# Shaping a nanobody against a winged helix-turn-helix protein

The target is a winged helix-turn-helix domain-containing protein from Paraburkholderia.

Target sequence: MRATRTQLAGYDSMTGAKRCTQKQMILNLFYSPHMTLTRQEIADRTNLRLSSVCGRVRELIDGEALKVRGTQKCAATGVHNETLGLPAEVAA

Starting nanobody, numbered sequentially along its chain: QLQLVESGGGLVQAGGSLRLSCTASGFGYFMGWFRQGPGKEREFVASILVRVDHAYYADSVKGRFTISRDNAKNTLYLQMNSLKSEDTAVYYCAARDPDGKIYIRDPDSYPYWGKGTRVTVSS

The two are predicted to dock like this:
């Protein structure tokens, strides 16, 4: 598979021109502890492939930077999708 | 690259309060506080996602400690209230860029460290 521009930015940290990593692009969507997004909504906002979002979200959840906050029913499919957000903390 | 200098450590009685400062040459993507007690490994205390000032806490300090920062002064703070003897440790300021794995509670995830400031809580 050819590396995407976003994947190259994540691995190309040695260049003088810094690029957003995919994890940074995803985390930057969350401006508030109340904000939640599904993986598809993250993909839509970042223009990342859904498969890339799924991988990065797994890593962010494992690293505890993001958390599953609930579920949301997709009106089109009826499927419940996890919603993600920053962990709710006392001093957020 | 990033240079971090902690201050504010000292001797305090149990139940007391102390505020640690970390003066930085610039902020990373995450900034954090870790501590190392006698004979123990370095453990996570608190972290802040700098872009939005979102705080993360170890369960053992939630409700007692508050991480914050002053952007104008390039300073990270840890306000420690209701101190207990088990809070005795050397406290370290740490920082990381957005590259690599983002494991906010893992000290190995942070490439930049201060030299630490000692906190002793007497009973």
């Amino acid at each position: 598979m050819r590396a995407t521009r976003t994947q190259l930015a994540g691995y190309d940290s040695m260049t003088g021109a810094k690029r957003c990593t995919q994890k940074q692009m995803i985390l930057n969507l969350f401006y508030s502890p109340h904000m939640t997004l599904t993986r598809q909504e993250i993909a839509d906002r970042t223009n990342l492939r859904l498969s890339s979002v799924c991988g990065r979200v797994r890593e962010l959840i494992d690293g505890e930077a993001l958390k599953v906050r609930g579920t949301q029913k997709c009106a089109a499919t009826g499927v419940h999708n996890e919603t993600l957000g920053l962990p709710a903390e006392v001093a957020a | 690259q990033l240079q971090l200098v902690e201050s504010g450590g000292g001797l305090v009685q149990a139940g007391g309060s102390l505020r640690l400062s970390c003066t930085a040459s610039g902020f990373g993507y995450f900034m954090g506080w870790f501590r190392q007690g006698p004979g123990k490994e370095r453990e996570f205390v608190a972290s802040i996602l700098v872009r939005v000032d979102h705080a993360y806490y170890a369960d053992s300090v939630k409700g007692r400690f508050t991480i914050s920062r002053d952007n104008a002064k390039n300073t990270l703070y840890l306000q420690m209230n209701s101190l207990k003897s088990e809070d005795t440790a050397v406290y370290y300021c740490a920082a990381r860029d957005p590259d690599g794995k983002i494991y906010i509670r893992d000290p190995d995830s942070y490439p930049y460290w201060g030299k630490g400031t000692r906190v002793t809580v007497s009973s």

Every effect described here comes from comparing predicted complexes, so structures and outcomes alike are computed, not measured.

## The CDR2 and CDR3 loops

What happens with V52→L and I104→K, given that the binder's V52 rests on target Y31, while I104 lies against target E64 and A65 and shares a backbone hydrogen bond with G63?

Computed binding drops steeply, so the starting design remains the reference, the best so far. The candidate has no reliable placement on the target. Leucine may crowd Y31, or lysine may be too polar beside A65.

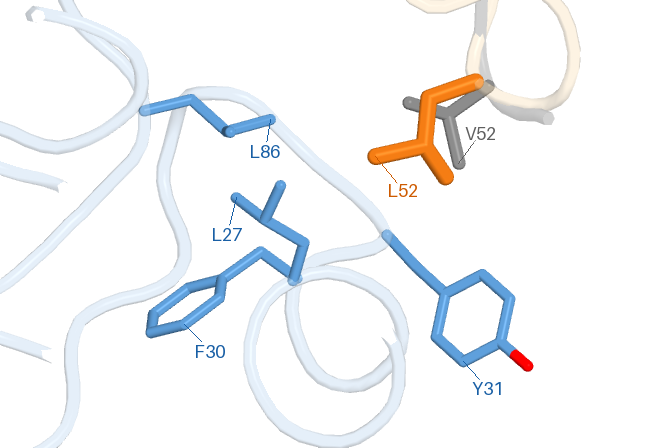
V52→L near target F30 and Y31, with the old side chain gray, the new one orange and target residues blue. Throughout, dashed lines are the polar contacts of just the one model drawn; the description keeps to bonds found in a majority of the models.

How do G100→D and Y103→W fare, where the binder's G100 backbone hydrogen-bonds to target K23 and Y103 leans on target D62 and G63?

This candidate ranks worse, and its position is uncertain. Aspartate might complement K23 in charge, but it may not tolerate a backbone shape that glycine allows. Tryptophan could also be too bulky.

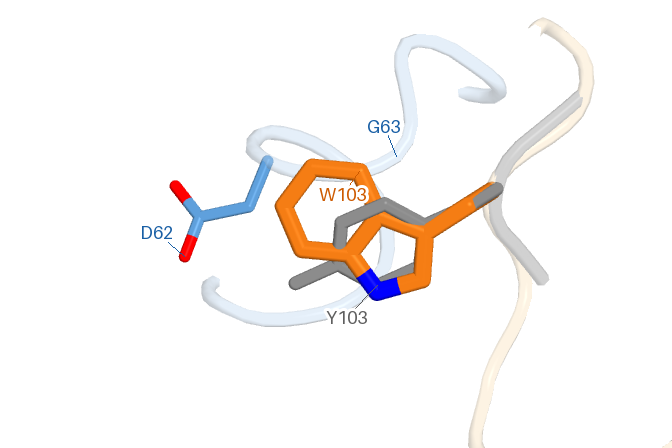
Y103→W beside target D62 and G63.

What about Y103→H at that same site, together with P98→G, which removes a proline resting on target Q24?

Computed binding goes up, and both swaps enter the reference. G98 only grazes Q24, H103 keeps G63 but leaves D62, and binder I104 loses its contact with target E64. These losses do not explain the gain, though a freer loop with a smaller ring may settle with less strain.

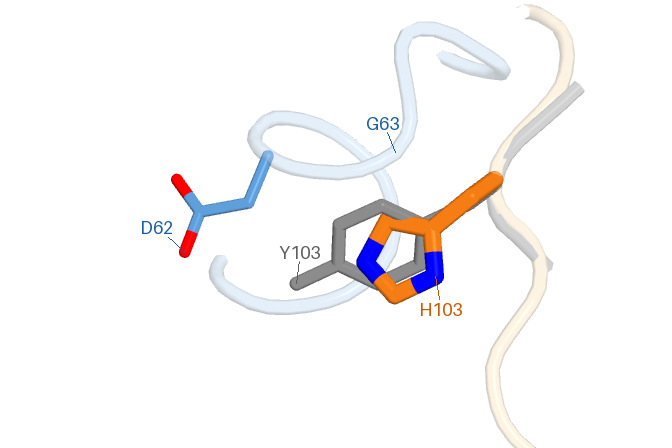
Y103→H next to target D62 and G63.

What follows from Y29→P, R51→I, V52→S and H103→R together? In the reference, Y29 touches target Q24 and L27, both Y29 and R51 hydrogen-bond to target N28, and V52 and H103 meet target Y31 and G63, respectively.

The result ranks far worse, with no trustworthy arrangement of the two proteins. Proline at 29 is a plausible cause, since it removes an aromatic ring and restricts the backbone, but the swaps cannot be judged separately.

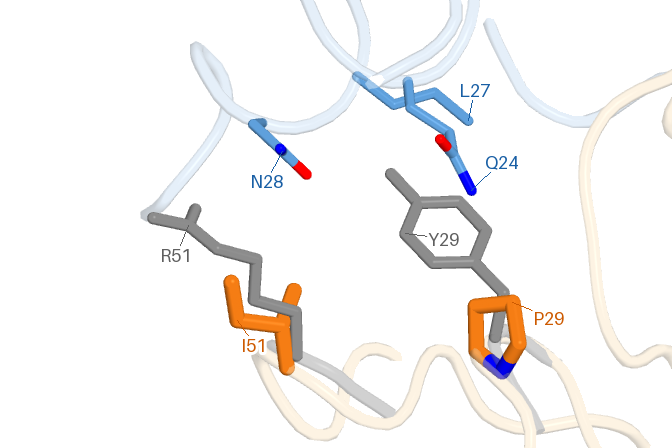
Y29→P and R51→I near target Q24, L27 and N28.

Where do V52→Y and I102→A lead, when the old side chains touch target Y31 and K23, respectively?

Computed binding falls a long way, and the new contacts cannot be read with confidence. Tyrosine may need more room than position 52 offers, while alanine may be too short to cover the hydrocarbon stem of K23.

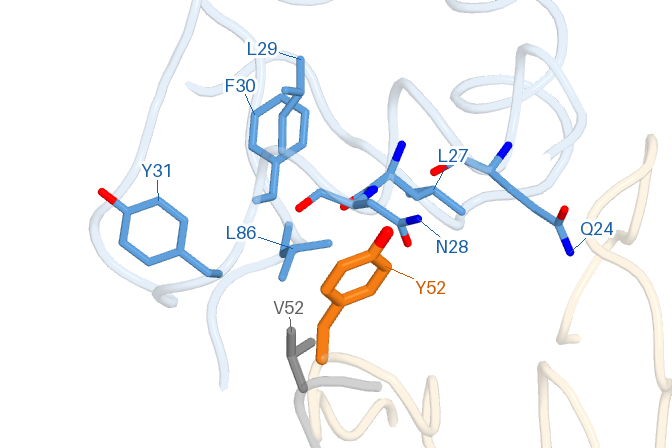
V52→Y among target N28, F30 and Y31.

How does the design respond to D99→N and R105→G? Binder D99 touches target T21, and R105 forms a salt bridge with target E64.

It ranks far worse and finds no convincing place on the target. Glycine cannot make the salt bridge, which is a likely cost, although removing the charge at 99 may also matter.

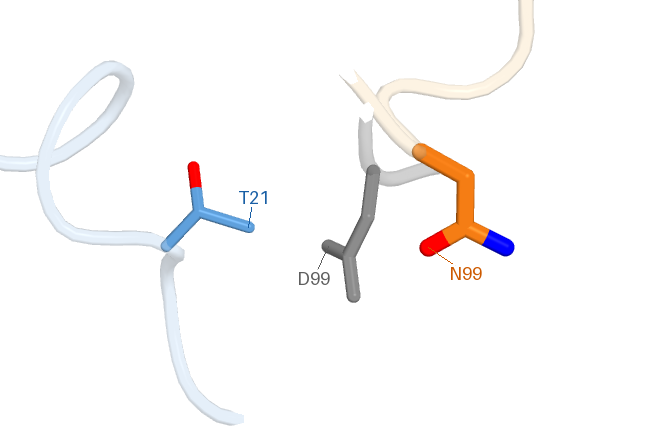
D99→N beside target T21.

## Around target Q24, N28 and G63

What do R51→I and I104→V do? The arginine lies against target N28 and hydrogen-bonds to its backbone, while the isoleucine touches target A65 and pairs its backbone with G63.

The candidate ranks better and becomes the reference. I51 stays against N28 without the hydrogen bond, and V104 keeps its predecessor's contacts while adding target E64. Binder V52 now also reaches target N28 and F30, suggesting that the shorter side chains let the surfaces fit more closely.

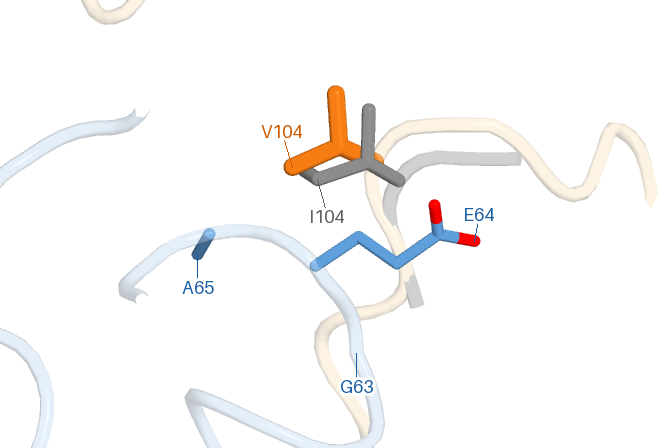
I104→V against target G63, E64 and A65.

With binder I51 on target N28 and G98 only brushing target T21 and Q24, what is the effect of I51→Q and G98→L?

Computed binding goes down sharply. Q51 still meets N28 and L98 presses on Q24, but the nanobody shifts, and its V52 loses target N28 and F30. Added bulk at 98 may push the binder out of position, so a new contact need not be a benefit.

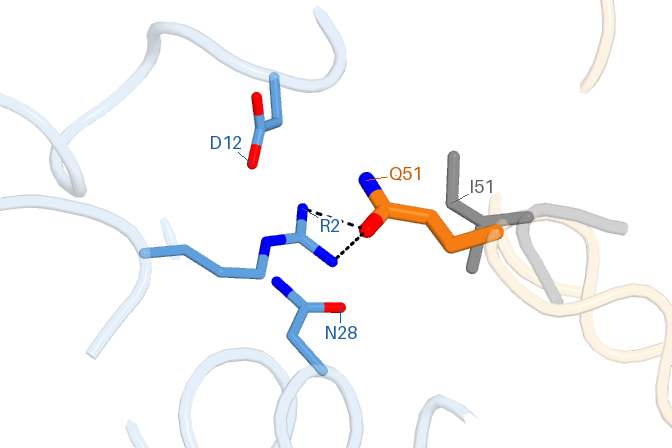
I51→Q with target R2, D12 and N28.

And if G98→L, beside target T21 and Q24, is paired with H103→K, replacing a ring that touches target G63 and E64?

This pairing ranks far worse, and the complex is too uncertain to interpret. Both candidates with L98 fare badly, which suggests limited room there, though neither tests leucine alone.

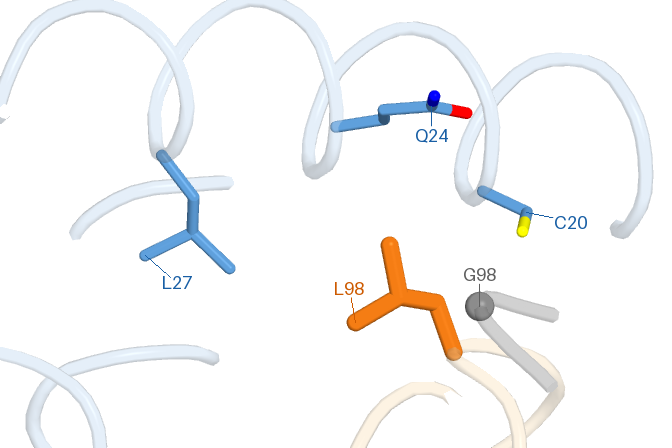
G98→L near target C20, Q24 and L27.

What comes of combining Y29→K, I51→R, R96→L and H103→Y? Binder Y29 lies on target Q24 and L27, with hydrogen bonds to N28 and the Q24 backbone. I51 meets target N28, H103 meets target G63 and E64, and R96 has no lasting partner.

A large fall in computed binding follows, with no dependable placement. Lysine lacks the flat face of tyrosine and brings positive charge toward the helix bearing target K23. Restoring the starting residues at 51 and 103 may add to the cost.

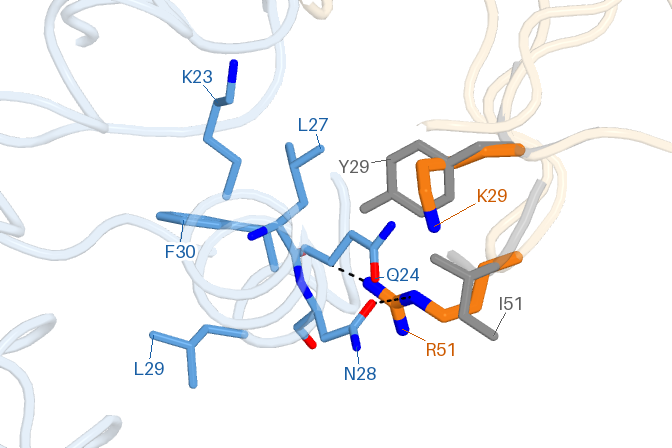
I51→R and Y29→K along target K23, Q24, L27 and N28.

How do I51→P, V52→L, I102→L and R105→G work together? On the target, I51 touches N28, V52 spans N28, F30 and Y31, I102 rests on K23, and R105 pairs with the charge of E64.

The candidate ranks far below the reference, and where it sits is unclear. Both L52 and G105 have appeared in earlier large drops, so crowding and a missing salt bridge are reasonable suspects. Proline could also distort CDR2.

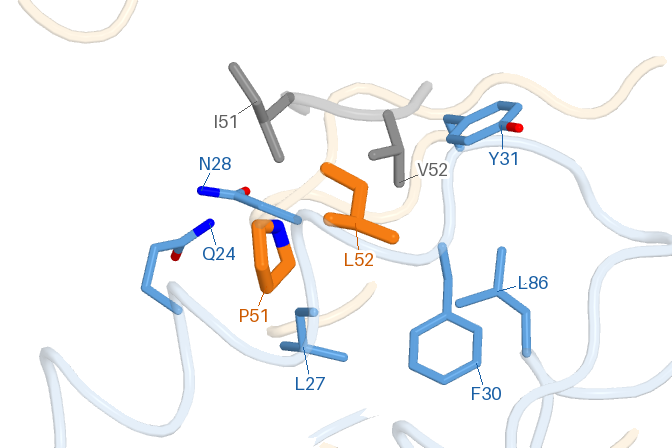
V52→L and I51→P near target N28, F30 and Y31.

What do the conservative swaps F30→Y and I51→L change, where the old residues lie on target L27 and N28, respectively?

Computed binding is much lower, and no clear binding geometry emerges. The added hydroxyl may be unwelcome beside nonpolar L27, or leucine's different branching may disturb the loop. Chemical similarity does not guarantee a similar fit.

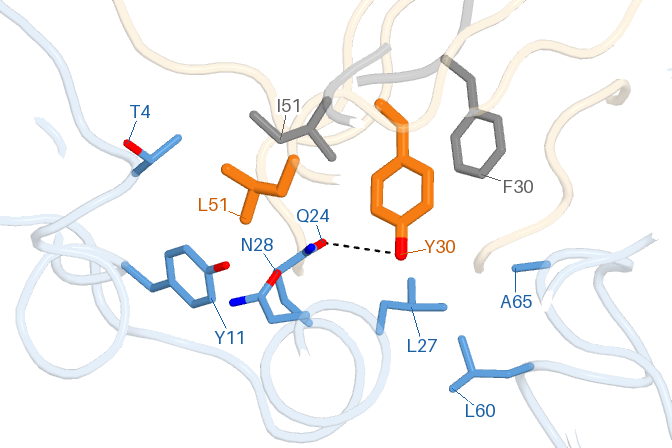
I51→L and F30→Y with target L27, N28, L60 and A65.

What if G98→P and V104→I restore two starting residues? G98 skims target T21 and Q24, while V104 touches target E64 and A65 and hydrogen-bonds to the G63 backbone.

The design ranks worse, so glycine and valine stay. P98 rests on Q24 again, I104 keeps G63 and A65 but loses E64, and binder V52 slips off target F30. This fits a preference for small residues at one or both positions.

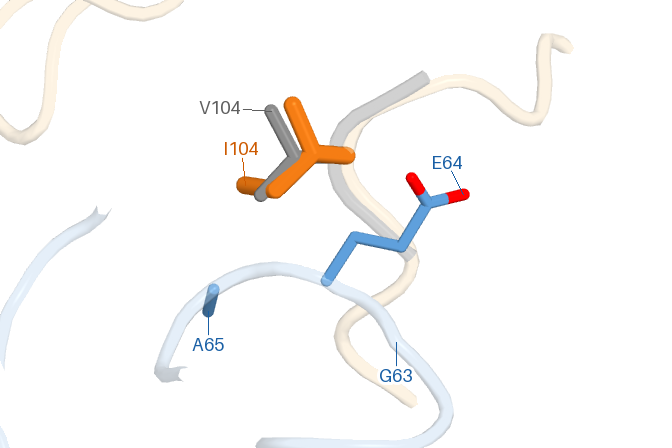
V104→I beside target G63, E64 and A65.

## Around target K23, L27 and L60

Where does a candidate with V52→S, A55→P, I102→V and P111→N land? On the target, V52 touches N28, F30 and Y31, A55 grazes E89, and I102 lies on K23, while P111 makes no consistent contact.

Computed binding rises, and the reference takes on all four swaps. S52 keeps only Y31, V102 meets target L60 as well as K23, and neither P55 nor N111 steadily touches the target. Binder F30 moves from target L27 to A65, D99 gains target T21, and Y29 loses its hydrogen bonds to the target. A small resettling may favor the nonpolar patch at L60 and A65, but no single swap can be credited.

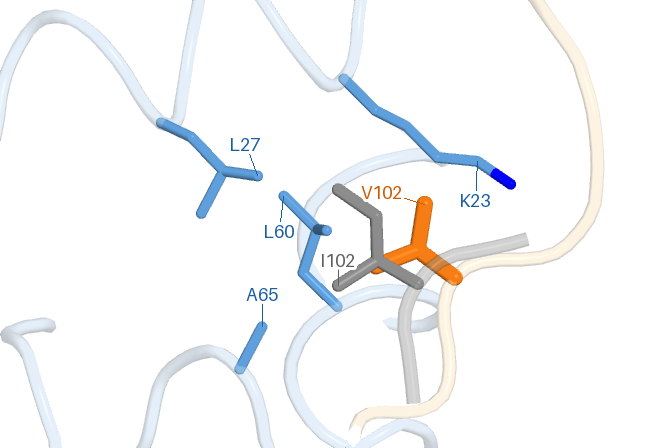
I102→V among target K23, L27, L60 and A65.

What results from G28→A, Y29→P, V102→I and H103→R? Binder G28 has no steady partner, Y29 covers target Q24 and L27, V102 meets target K23 and L60, and H103 touches target G63 and E64.

The ranking is far worse, and the nanobody cannot be placed reliably. As in the earlier candidate with P29, a lost ring or a distorted CDR1 may be responsible, although both candidates also carry R103.

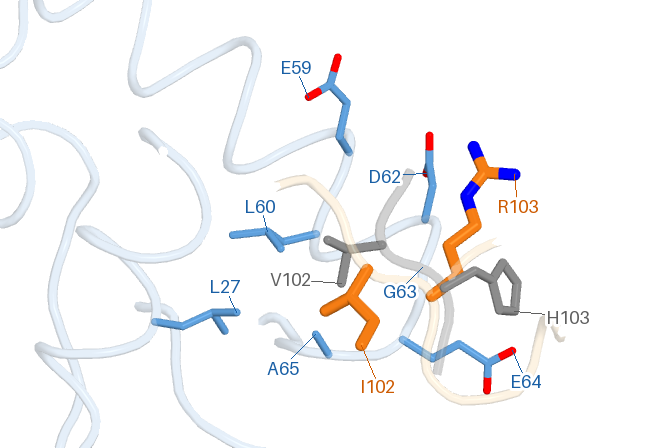
V102→I and H103→R near target L60, D62, G63 and E64.

How about Y29→L with D97→R, replacing the tyrosine on target Q24 and L27 and an aspartate that just reaches target K18?

Computed binding declines steeply. L29 keeps only Q24, and R97 finds no stable partner. The binder shifts, with its F30 returning from target A65 to L27 and its H54 and P55 meeting target E89. Leucine may cover the helix less well than a ring, and arginine may be repelled by K18.

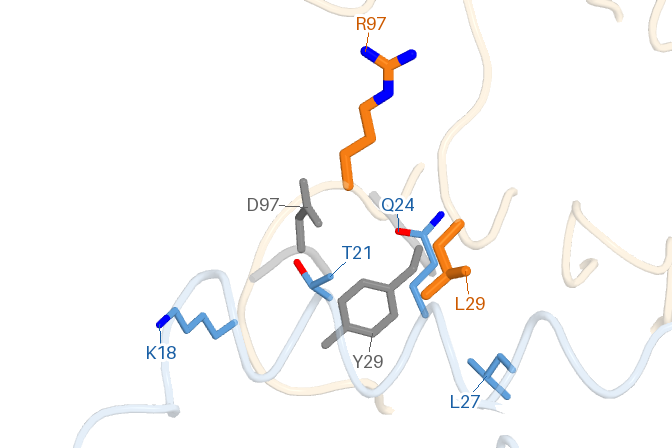
Y29→L and D97→R with target K18, T21, Q24 and L27.

What do Y29→Q, R96→L, V102→I and H103→R bring? Beforehand, Y29 touches target Q24 and L27, V102 target K23 and L60, and H103 target G63 and E64, while R96 has no regular contact.

This candidate ranks worse. Q29 hydrogen-bonds to Q24 but leaves L27, and R103 keeps G63 and bonds to the backbone of target D62 but leaves E64. I102 retains valine's contacts, L96 remains unengaged, and binder F30 trades target A65 for L27. The new hydrogen bonds apparently do not repay the altered packing.

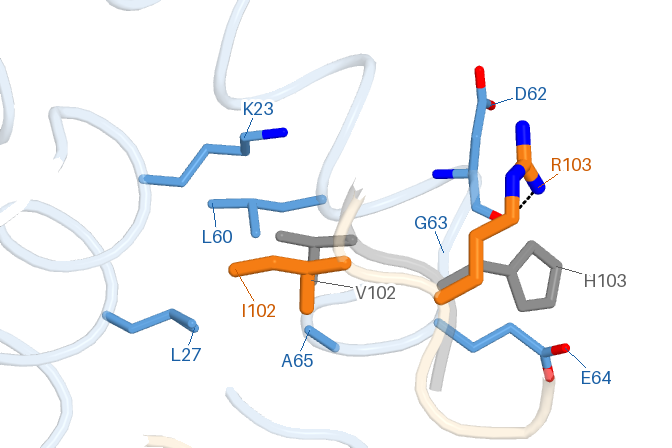
V102→I and H103→R beside target K23, L60, D62 and G63.

## The interface as a whole

The best design ranks far better than the start and carries R51→I, V52→S, A55→P, P98→G, I102→V, Y103→H, I104→V and P111→N. Its interface is predicted with confidence.

Final sequence: QLQLVESGGGLVQAGGSLRLSCTASGFGYFMGWFRQGPGKEREFVASILVISDHPYYADSVKGRFTISRDNAKNTLYLQMNSLKSEDTAVYYCAARDGDGKVHVRDPDSYNYWGKGTRVTVSS

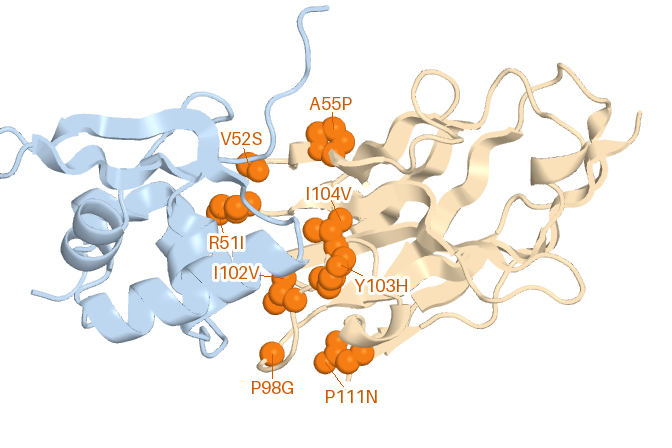
The final complex, with the target pale blue, the binder pale orange and side chains that differ from the start as orange spheres.

The predictions favor a CDR3 with compact residues: glycine at 98, valine at 102 against target K23 and L60, histidine at 103 over target G63 and E64, and valine at 104 on target A65. Backbone hydrogen bonds join binder G100 to K23 and V104 to G63, while the positive R105 pairs with E64.

Elsewhere they favor aromatic rings, with binder Y29 on target Q24 and L27 and binder F30 on target A65, along with isoleucine at 51 on target N28 and a small residue at 52 beside target Y31. Binder L49 on target L27, and H54 and Y56 around target P87, complete the interface but are never varied.

The predictions argue against bulk at 52 or 98, replacing the ring at 29, and removing the charge at 105. Because every candidate combines swaps, these preferences remain inferences from groups of changes.